User: The target is a bacterial ParB/Sulfiredoxin domain-containing protein: MLKLIEITKIRPNNWFINREKLDKVRKALERGTELPPVLVTEIDAELALIDGHSRAFAAFERGETHVLAEILDIDKIEGSRALYEHIHREGSNIGVNTIADLASRIVEPDEHRRLWIGYCESWLDENEREQLRASEKARNTS
The starting antibody Fv, numbered sequentially along each chain: VH: EVQLLESGGGLVQPGGSLRLSCAASGFTSRSYAWSWVRQAPGKGLEWVSAITTSVNKTYYADSVKGRFTISRDNSKNTLYLQMNSLRAEDTAVYYCAKYKPNGDYWGQGTLVTVSS VL: DIQMTQSPSSLSASVGDRVTITCRASQSIDKALNWYQQKPGKAPKLLIYAADRLQSGVPSRFSGSGSGTDFTLTISSLQPEDFATYYCQQLYDIEQLTFGQGTKVEIK

In silico complex, binder last:
């Protein structure tokens, strides 16, 4: 389902932008290349950007107000639903609520790997351990 | 400057066919979609069809579904509308429009008259 | 389907008047709305895009406002060249880029 969505209504679900990806998108836009729709889903009655942070940010910095988006059910999106929901909810605590907030978070590829990918992997490992502890606790209290 | 120029209009009998073209010239920026819009004599604007430019999905108003086909040729920067099984109510000026992030472009229109 | 309803269908006004035209969508379209001016025998001319953004080359007496379902085009001081028909169009659902039925602005 394709919609034109206000960039200001899309919450990031990635707290960093890989500068090399962004530069490729910037060059594509300078040449007039048509970009694929970004992917969004609904979390807590808000739109969360699942794919296309560089595209959305590049459009934002050019003064564009909307992006073409494909809205998907979260159950049809690859990856951890728990992680997507955590990132969405944690954005307020770290000051990442809008695409514009990513302006101070453009990083080199190795920093993106360390700061973002590493964070996500570590969170997933810790979340798995917490789920195991909660499951054991629930059984002991029943 | 971007210009859109429609062509292919004319007089055709009911049940006939006609192909419209819309050529884009000048520097072209990226767009969300191309569209055909028509206006019958003395009537308002009616959206007819669209094609999304990045994913080539096509859409039609109910009044033309099954009879009209939108397509494009990126190498020629040209949009097409194949109109089959034409009816008197298809008589209109046909405009092409290209929608982009900071506005749009419109052609000046081509007249299609469907009459016995 | 998203239906766009303009009000009024026509109006009469004098040069210098403030003119307000409304457009209502049958469901939320955020700010994905264009306003057009059309004179007889001419193609539509874009005035406002994204509900409230003035197109380059359009006089500042034109303004747009609204979000969601209710939208307004305002002409702060009507000029002789502003007598025309005005249309809104929703671009939120690009699978059906529907127009309002138009508002004719005539000289009083």
């Amino acid at each position: 389902m394709l919609k034109l969505i206000e960039i200001t209504k899309i919450r990031p679900n990635n707290w960093f932008i890989n500068r090399e990806k962004l530069d490729k998108v910037r060059k594509a836009l300078e040449r007039g290349t048509e970009l694929p729709p970004v992917l969004v889903t609904e979390i807590d009655a808000e739109l969360a950007l699942i794919d296309g942070h560089s595209r959305a940010f590049a459009a934002f910095e050019r003064g564009e107000t909307h992006v073409l988006a494909e809205i998907l059910d979260i159950d049809k999106i690859e990856g951890s639903r728990a992680l997507y929901e955590h990132i969405h909810r944690e954005g307020s605590n770290i000051g990442v609520n809008t695409i514009a907030d990513l302006a101070s978070r453009i990083v080199e590829p190795d920093e993106h790997r360390r700061l973002w990918i590493g964070y996500c992997e570590s969170w997933l490992d810790e979340n798995e351990r917490e789920q195991l502890r909660a499951s054991e606790k629930a059984r002991n209290t029943s | 400057e971007v210009q859109l120029l429609e062509s292919g209009g004319g007089l055709v009998q009911p049940g006939g066919s006609l192909r419209l073209s819309c050529a884009a010239s000048g520097f072209t920026s990226r767009s969300y979609a191309w569209s055909w819009v028509r206006q019958a004599p003395g009537k308002g604007l009616e959206w007819v069809s669209a094609i999304t430019t990045s994913v080539n999905k096509t859409y039609y108003a109910d009044s033309v579904k099954g009879r009209f086909t939108i397509s494009r040729d990126n190498s020629k920067n040209t949009l097409y509308l194949q109109m089959n099984s034409l009816r008197a109510e298809d008589t209109a000026v046909y405009y092409c429009a290209k929608y982009k992030p900071n506005g749009d472009y419109w052609g000046q229109g081509t007249l299609v008259t469907v009459s016995s | 389907d998203i239906q766009m309803t303009q009000s009024p269908s026509s109006l009469s006004a004098s040069v210098g008047d403030r003119v307000t035209i409304t457009c209502r969508a049958s469901q939320s379209i955020d700010k994905a709305l264009n306003w057009y001016q059309q004179k007889p025998g001419k193609a539509p001319k874009l005035l406002i895009y994204a509900a409230d953004r003035l197109q380059s080359g359009v006089p500042s007496r034109f303004s747009g406002s609204g979000s969601g379902t209710d939208f307004t085009l305002t002409i702060s001081s009507l000029q002789p060249e502003d007598f025309a028909t005005y249309y809104c169009q929703q671009l939120y659902d690009i699978e059906q880029l529907t127009f309002g039925q138009g508002t004719k602005v005539e000289i009083k």

Expert: All structures and binding outcomes here come from computation rather than measurement.

User: What happens with R to K at position 30 and Y to A at position 32 in VH, plus I to L at position 94 in VL?

Expert: The modelled interface deteriorates sharply, and the variant cannot be placed reliably. In the starting design, VH R30 lies against target L29 and E34 and forms a salt bridge with E64. VH Y32 covers target L4 and hydrogen-bonds to the H66 backbone, while VL I94 meets target L2 and L68. Alanine can do neither of tyrosine's jobs, but no edit can be blamed individually.

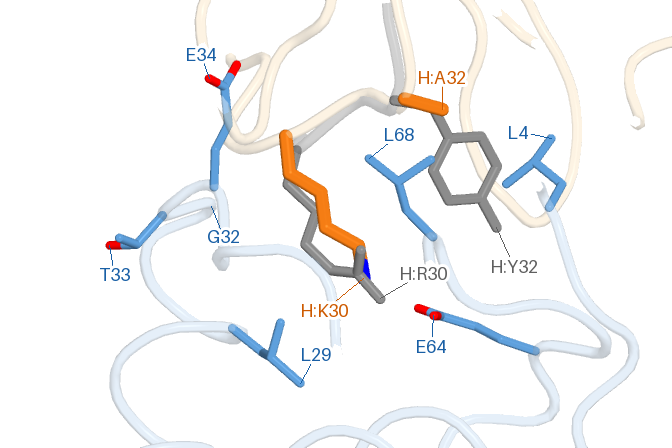
VH R to K at position 30 and Y to A at position 32, overlaid on the starting pose near target L4, L29, E34 and E64, with old side chains gray, new ones orange and target residues blue. Here and below, any dashes link polar atoms that lie close in one sampled model; some don't hold up in repeat predictions, and the text doesn't count them.

User: What about three VL edits: D to N at position 30, Y to D at position 92 and I to L at position 94?

Expert: These are predicted to destabilize the complex greatly, again leaving no dependable pose. Originally, VL D30 sits by target E6, and VL Y92 rests against target K3 and I5 while pairing backbones with L4. Losing that ring could matter. So could the leucine at 94, shared with the previous variant but not isolated. The starting design remains the running best.

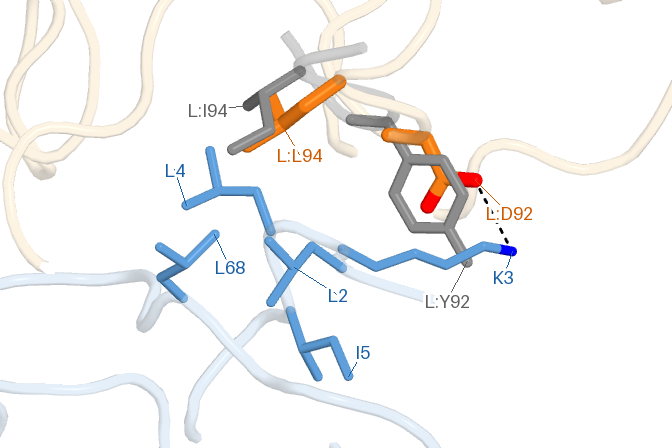
VL Y to D at position 92 and I to L at position 94, with target L2, K3, L4, I5 and L68.

User: And S to Y at position 29 of VH?

Expert: Predicted affinity is about the same. This CDR-H1 serine has no stable contact with the target, and tyrosine only grazes target G32. Nearby, VH R30 gains contact with target G32 and VH S31 hydrogen-bonds to target E34, without evident benefit. The edit is not kept.

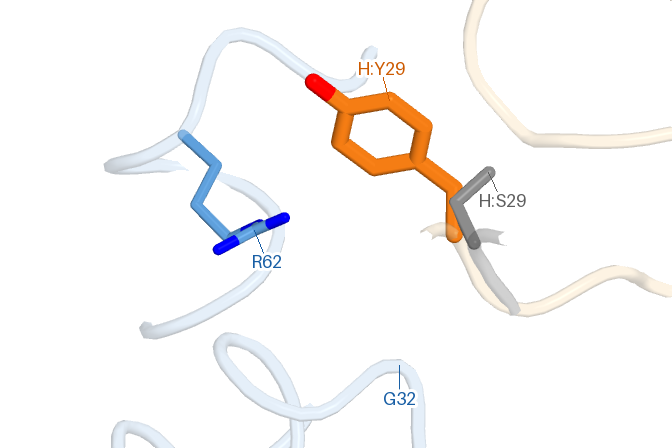
VH S to Y at position 29, with target G32 and R62.

User: How does R to F at position 53 of VL fare?

Expert: It is computed to be unfavorable. The CDR-L2 arginine brushes target G63 and T65, whereas phenylalanine settles against T65. That small, polar residue may be poor compensation for putting a hydrophobic ring at the rim. The running best stands.

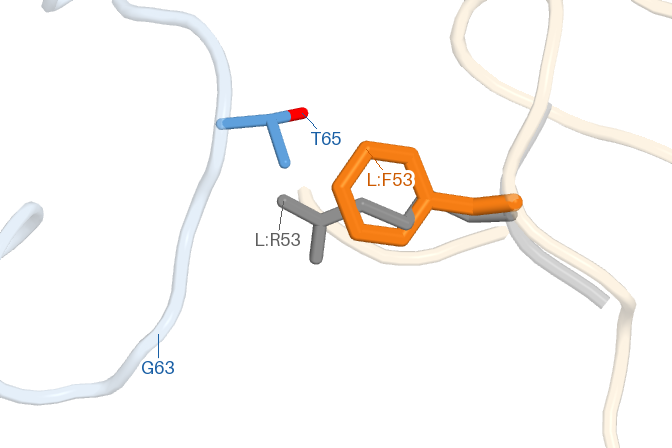
VL R to F at position 53, with target G63 and T65.

User: Suppose VH takes R to Y at position 30, T to S at position 53 and K to R at position 57.

Expert: The modelled interface improves, and this variant becomes the running best. VH Y30 gives up the salt bridge to target E64 but lies across L29, E34 and L35, a partly hydrophobic patch that plausibly suits a ring. VH S53 still touches target E34, without threonine's hydrogen bond. VH R57 forms a salt bridge with target E70, where lysine only skimmed L2. VH T52 and Y59 also come against target L2. The credit belongs to the edits as a group.

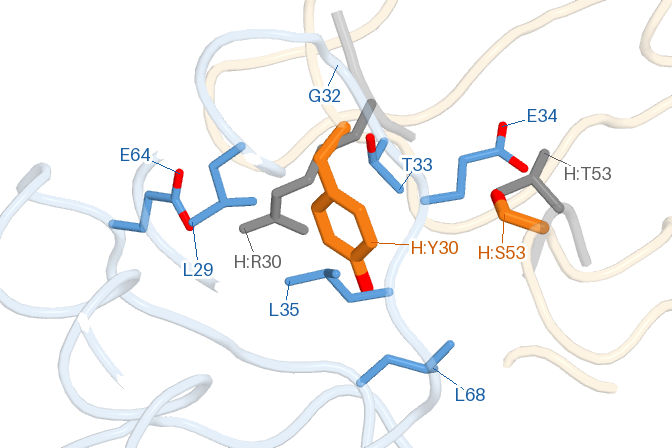
VH R to Y at position 30 and T to S at position 53, with target L29, E34, L35 and E64.

User: From there, what does D to G at position 30 of VL do?

Expert: It is predicted to stabilize the complex and is carried forward. In the running best, this CDR-L1 aspartate forms a salt bridge with target K9 but also presses against the negatively charged E6. Glycine hardly reaches E6. Relief from repulsion probably outweighs losing both the bridge and the contact between VL I94 and target L2, though backbone flexibility may contribute.

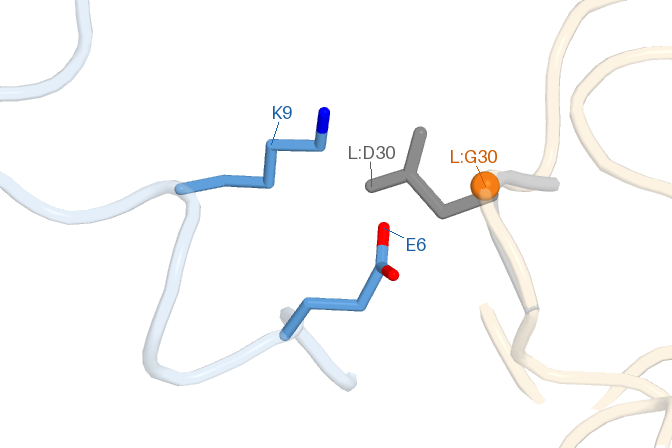
VL D to G at position 30, with target E6 and K9.

User: And A to L at position 32 of VL?

Expert: Predicted affinity is much lower, so the running best keeps alanine. That small side chain lightly touches target L4 and H66. Leucine engages both, along with E6, and VH Y32 gains contacts with target H66 and L68. The added contacts do not explain the loss; perhaps leucine crowds a space that fits only a small residue.

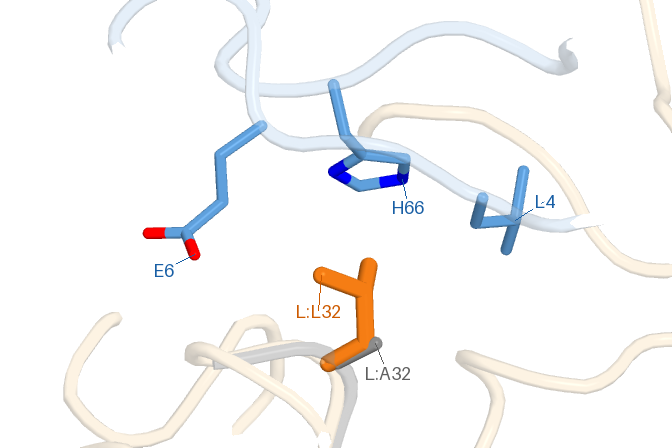
VL A to L at position 32, with target L4, E6 and H66.

User: What about I to V at position 94 of VL?

Expert: The modelled interface is essentially unchanged, and isoleucine stays. In the running best it contacts target L68, while valine meets both L2 and L68. These branched hydrophobic residues seem to serve the target's leucines equally well.

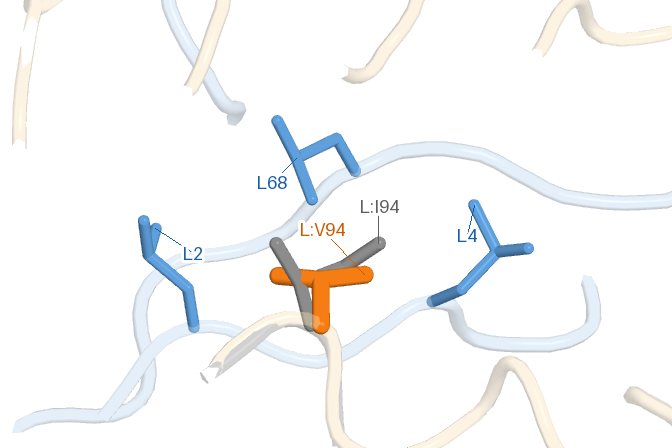
VL I to V at position 94, with target L2, L4 and L68.

User: How does S to R at position 53 of VH turn out?

Expert: This edit is predicted to destabilize the complex and is dropped. Arginine keeps serine's contact with target E34 and adds a salt bridge. However, neighboring VH S54 loses its own contact with E34 and its hydrogen bond to the target L35 backbone. The long side chain may unseat this part of CDR-H2, costing more than the charge pair returns.

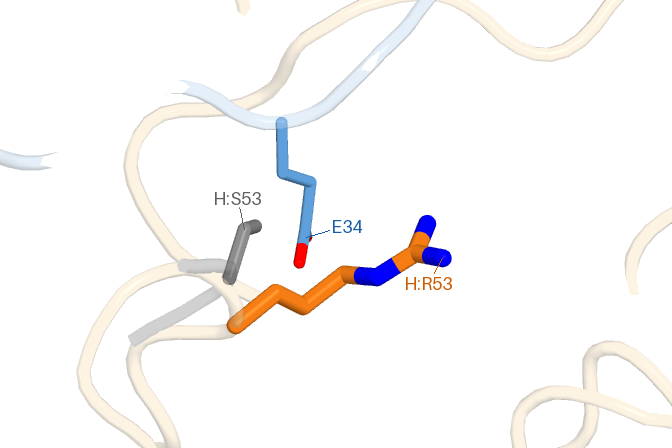
VH S to R at position 53, with target E34.

User: And T to V at position 52 of VH?

Expert: Predicted affinity is higher, making this the running best. Both side chains lie against target L2, but valine has a methyl in place of threonine's hydroxyl, likely a better match for leucine at nearly the same size. VL I94 also regains target L2, while VH S53 loses contact with target E34.

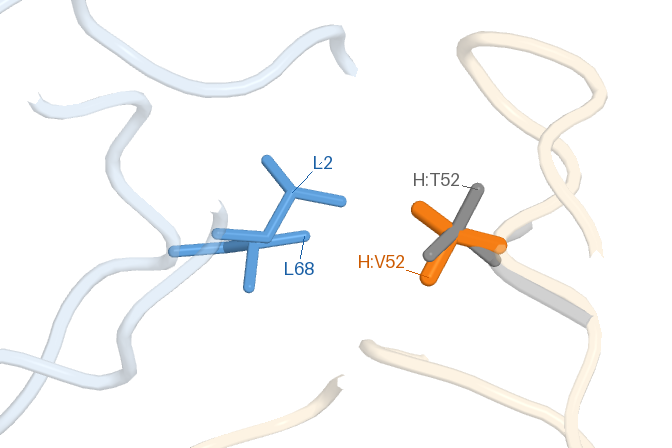
VH T to V at position 52, with target L2 and L68.

User: What follows from K to A at position 31 of VL?

Expert: The edit is computed to be neutral and is not adopted. Lysine lies against target E6 without forming a salt bridge. Alanine keeps the contact and adds a hydrogen bond through its own backbone, so the positive charge appears dispensable.

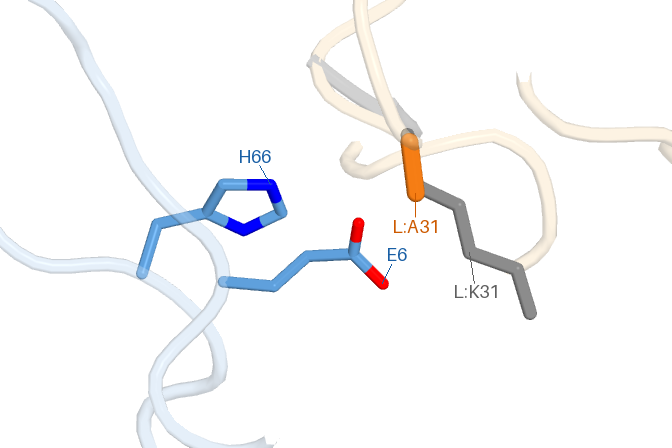
VL K to A at position 31, with target E6 and H66.

User: What about Y to V at position 59 of VH?

Expert: Predicted affinity hardly moves, and tyrosine is retained. Its ring touches target L2, whereas valine makes no lasting contact. VL E95 trades its hydrogen bond to the target L2 backbone for packing against that residue, and VH S31 loses its bond to target E34. With other residues surrounding L2, the ring may be redundant.

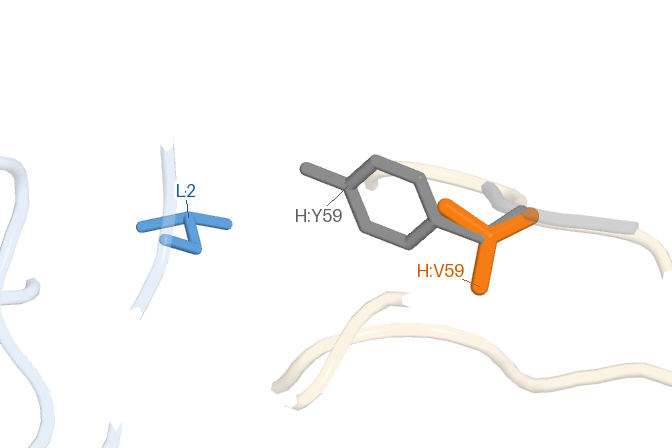
VH Y to V at position 59, with target L2.

User: Consider Y to K at position 30 and S to K at position 54 in VH, with I to Q at position 94 in VL.

Expert: The modelled interface deteriorates, so none is kept. VH K30 retains target L29 and forms a salt bridge with E64, but loses tyrosine's contacts with E34 and L35. VH K54 touches target E34, L35 and P36, without serine's hydrogen bond to the L35 backbone. VL Q94 preserves the backbone pairing with target L2 and adds K3, yet puts a polar amide against L2 and L68. VL L91 also leaves target L4. Poorer hydrophobic matching and the lost hydrogen bond are plausible causes that this variant cannot separate.

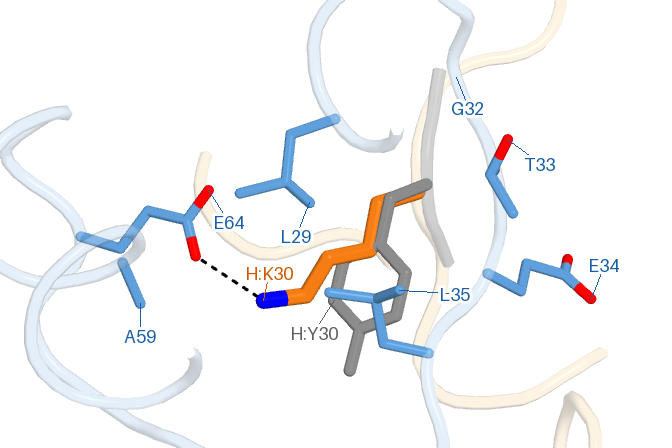
VH Y to K at position 30, with target L29, E34, L35 and E64.

User: And F to M at position 27 of VH?

Expert: The modelled interface holds about level, leaving the running best as it is. Phenylalanine only skims target G32 and methionine has no persistent contact, so this CDR-H1 position seems peripheral.

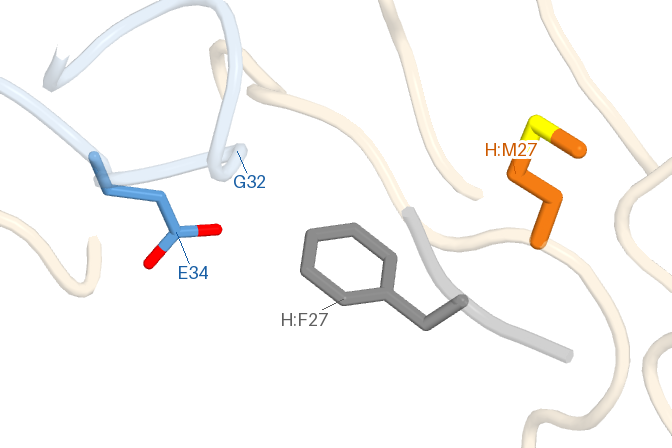
VH F to M at position 27, with target G32 and E34.

User: Which design is best overall, and what does this target want?

Expert: The best design carries VH Y30, V52, S53 and R57 with VL G30. Its modelled interface is confident and greatly improved over the start.

Its sequence: VH: EVQLLESGGGLVQPGGSLRLSCAASGFTSYSYAWSWVRQAPGKGLEWVSAIVSSVNRTYYADSVKGRFTISRDNSKNTLYLQMNSLRAEDTAVYYCAKYKPNGDYWGQGTLVTVSS VL: DIQMTQSPSSLSASVGDRVTITCRASQSIGKALNWYQQKPGKAPKLLIYAADRLQSGVPSRFSGSGSGTDFTLTISSLQPEDFATYYCQQLYDIEQLTFGQGTKVEIK

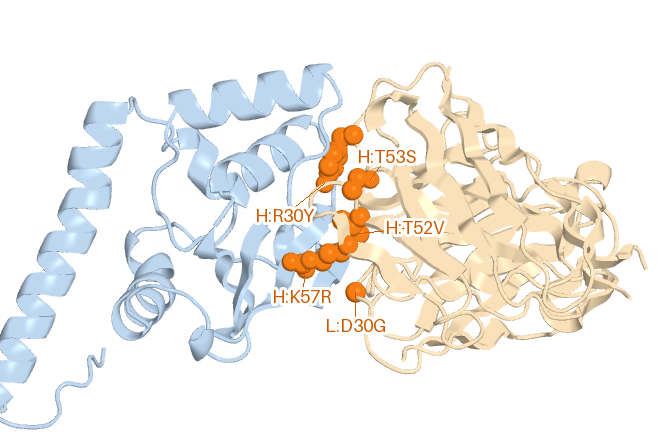
The whole final complex, with the target pale blue, the binder pale orange and side chains that differ from the start as orange spheres.

The predictions favor hydrophobic cover for the target's strand residues: VH V52 against L2, isoleucine or valine at VL 94 against L2 and L68, and VH Y32 and VL L91 against L4. VL Y92 and I94 also pair backbones with that first strand.

Around target L29, E34 and L35, they favor a combination of tyrosine at VH 30 and small residues at VH 53 and 54, with S54 bonding to the L35 backbone. Salt bridges join VH R57 to target E70, VH R72 to target E34 and VL D93 to target K3, though none is tested alone.

They disfavor aspartate at VL 30 beside target E6, leucine's bulk at VL 32, phenylalanine at VL 53 and arginine at VH 53. On this surface, an extra contact or salt bridge appears to help only when its side chain fits without disturbing the neighbors.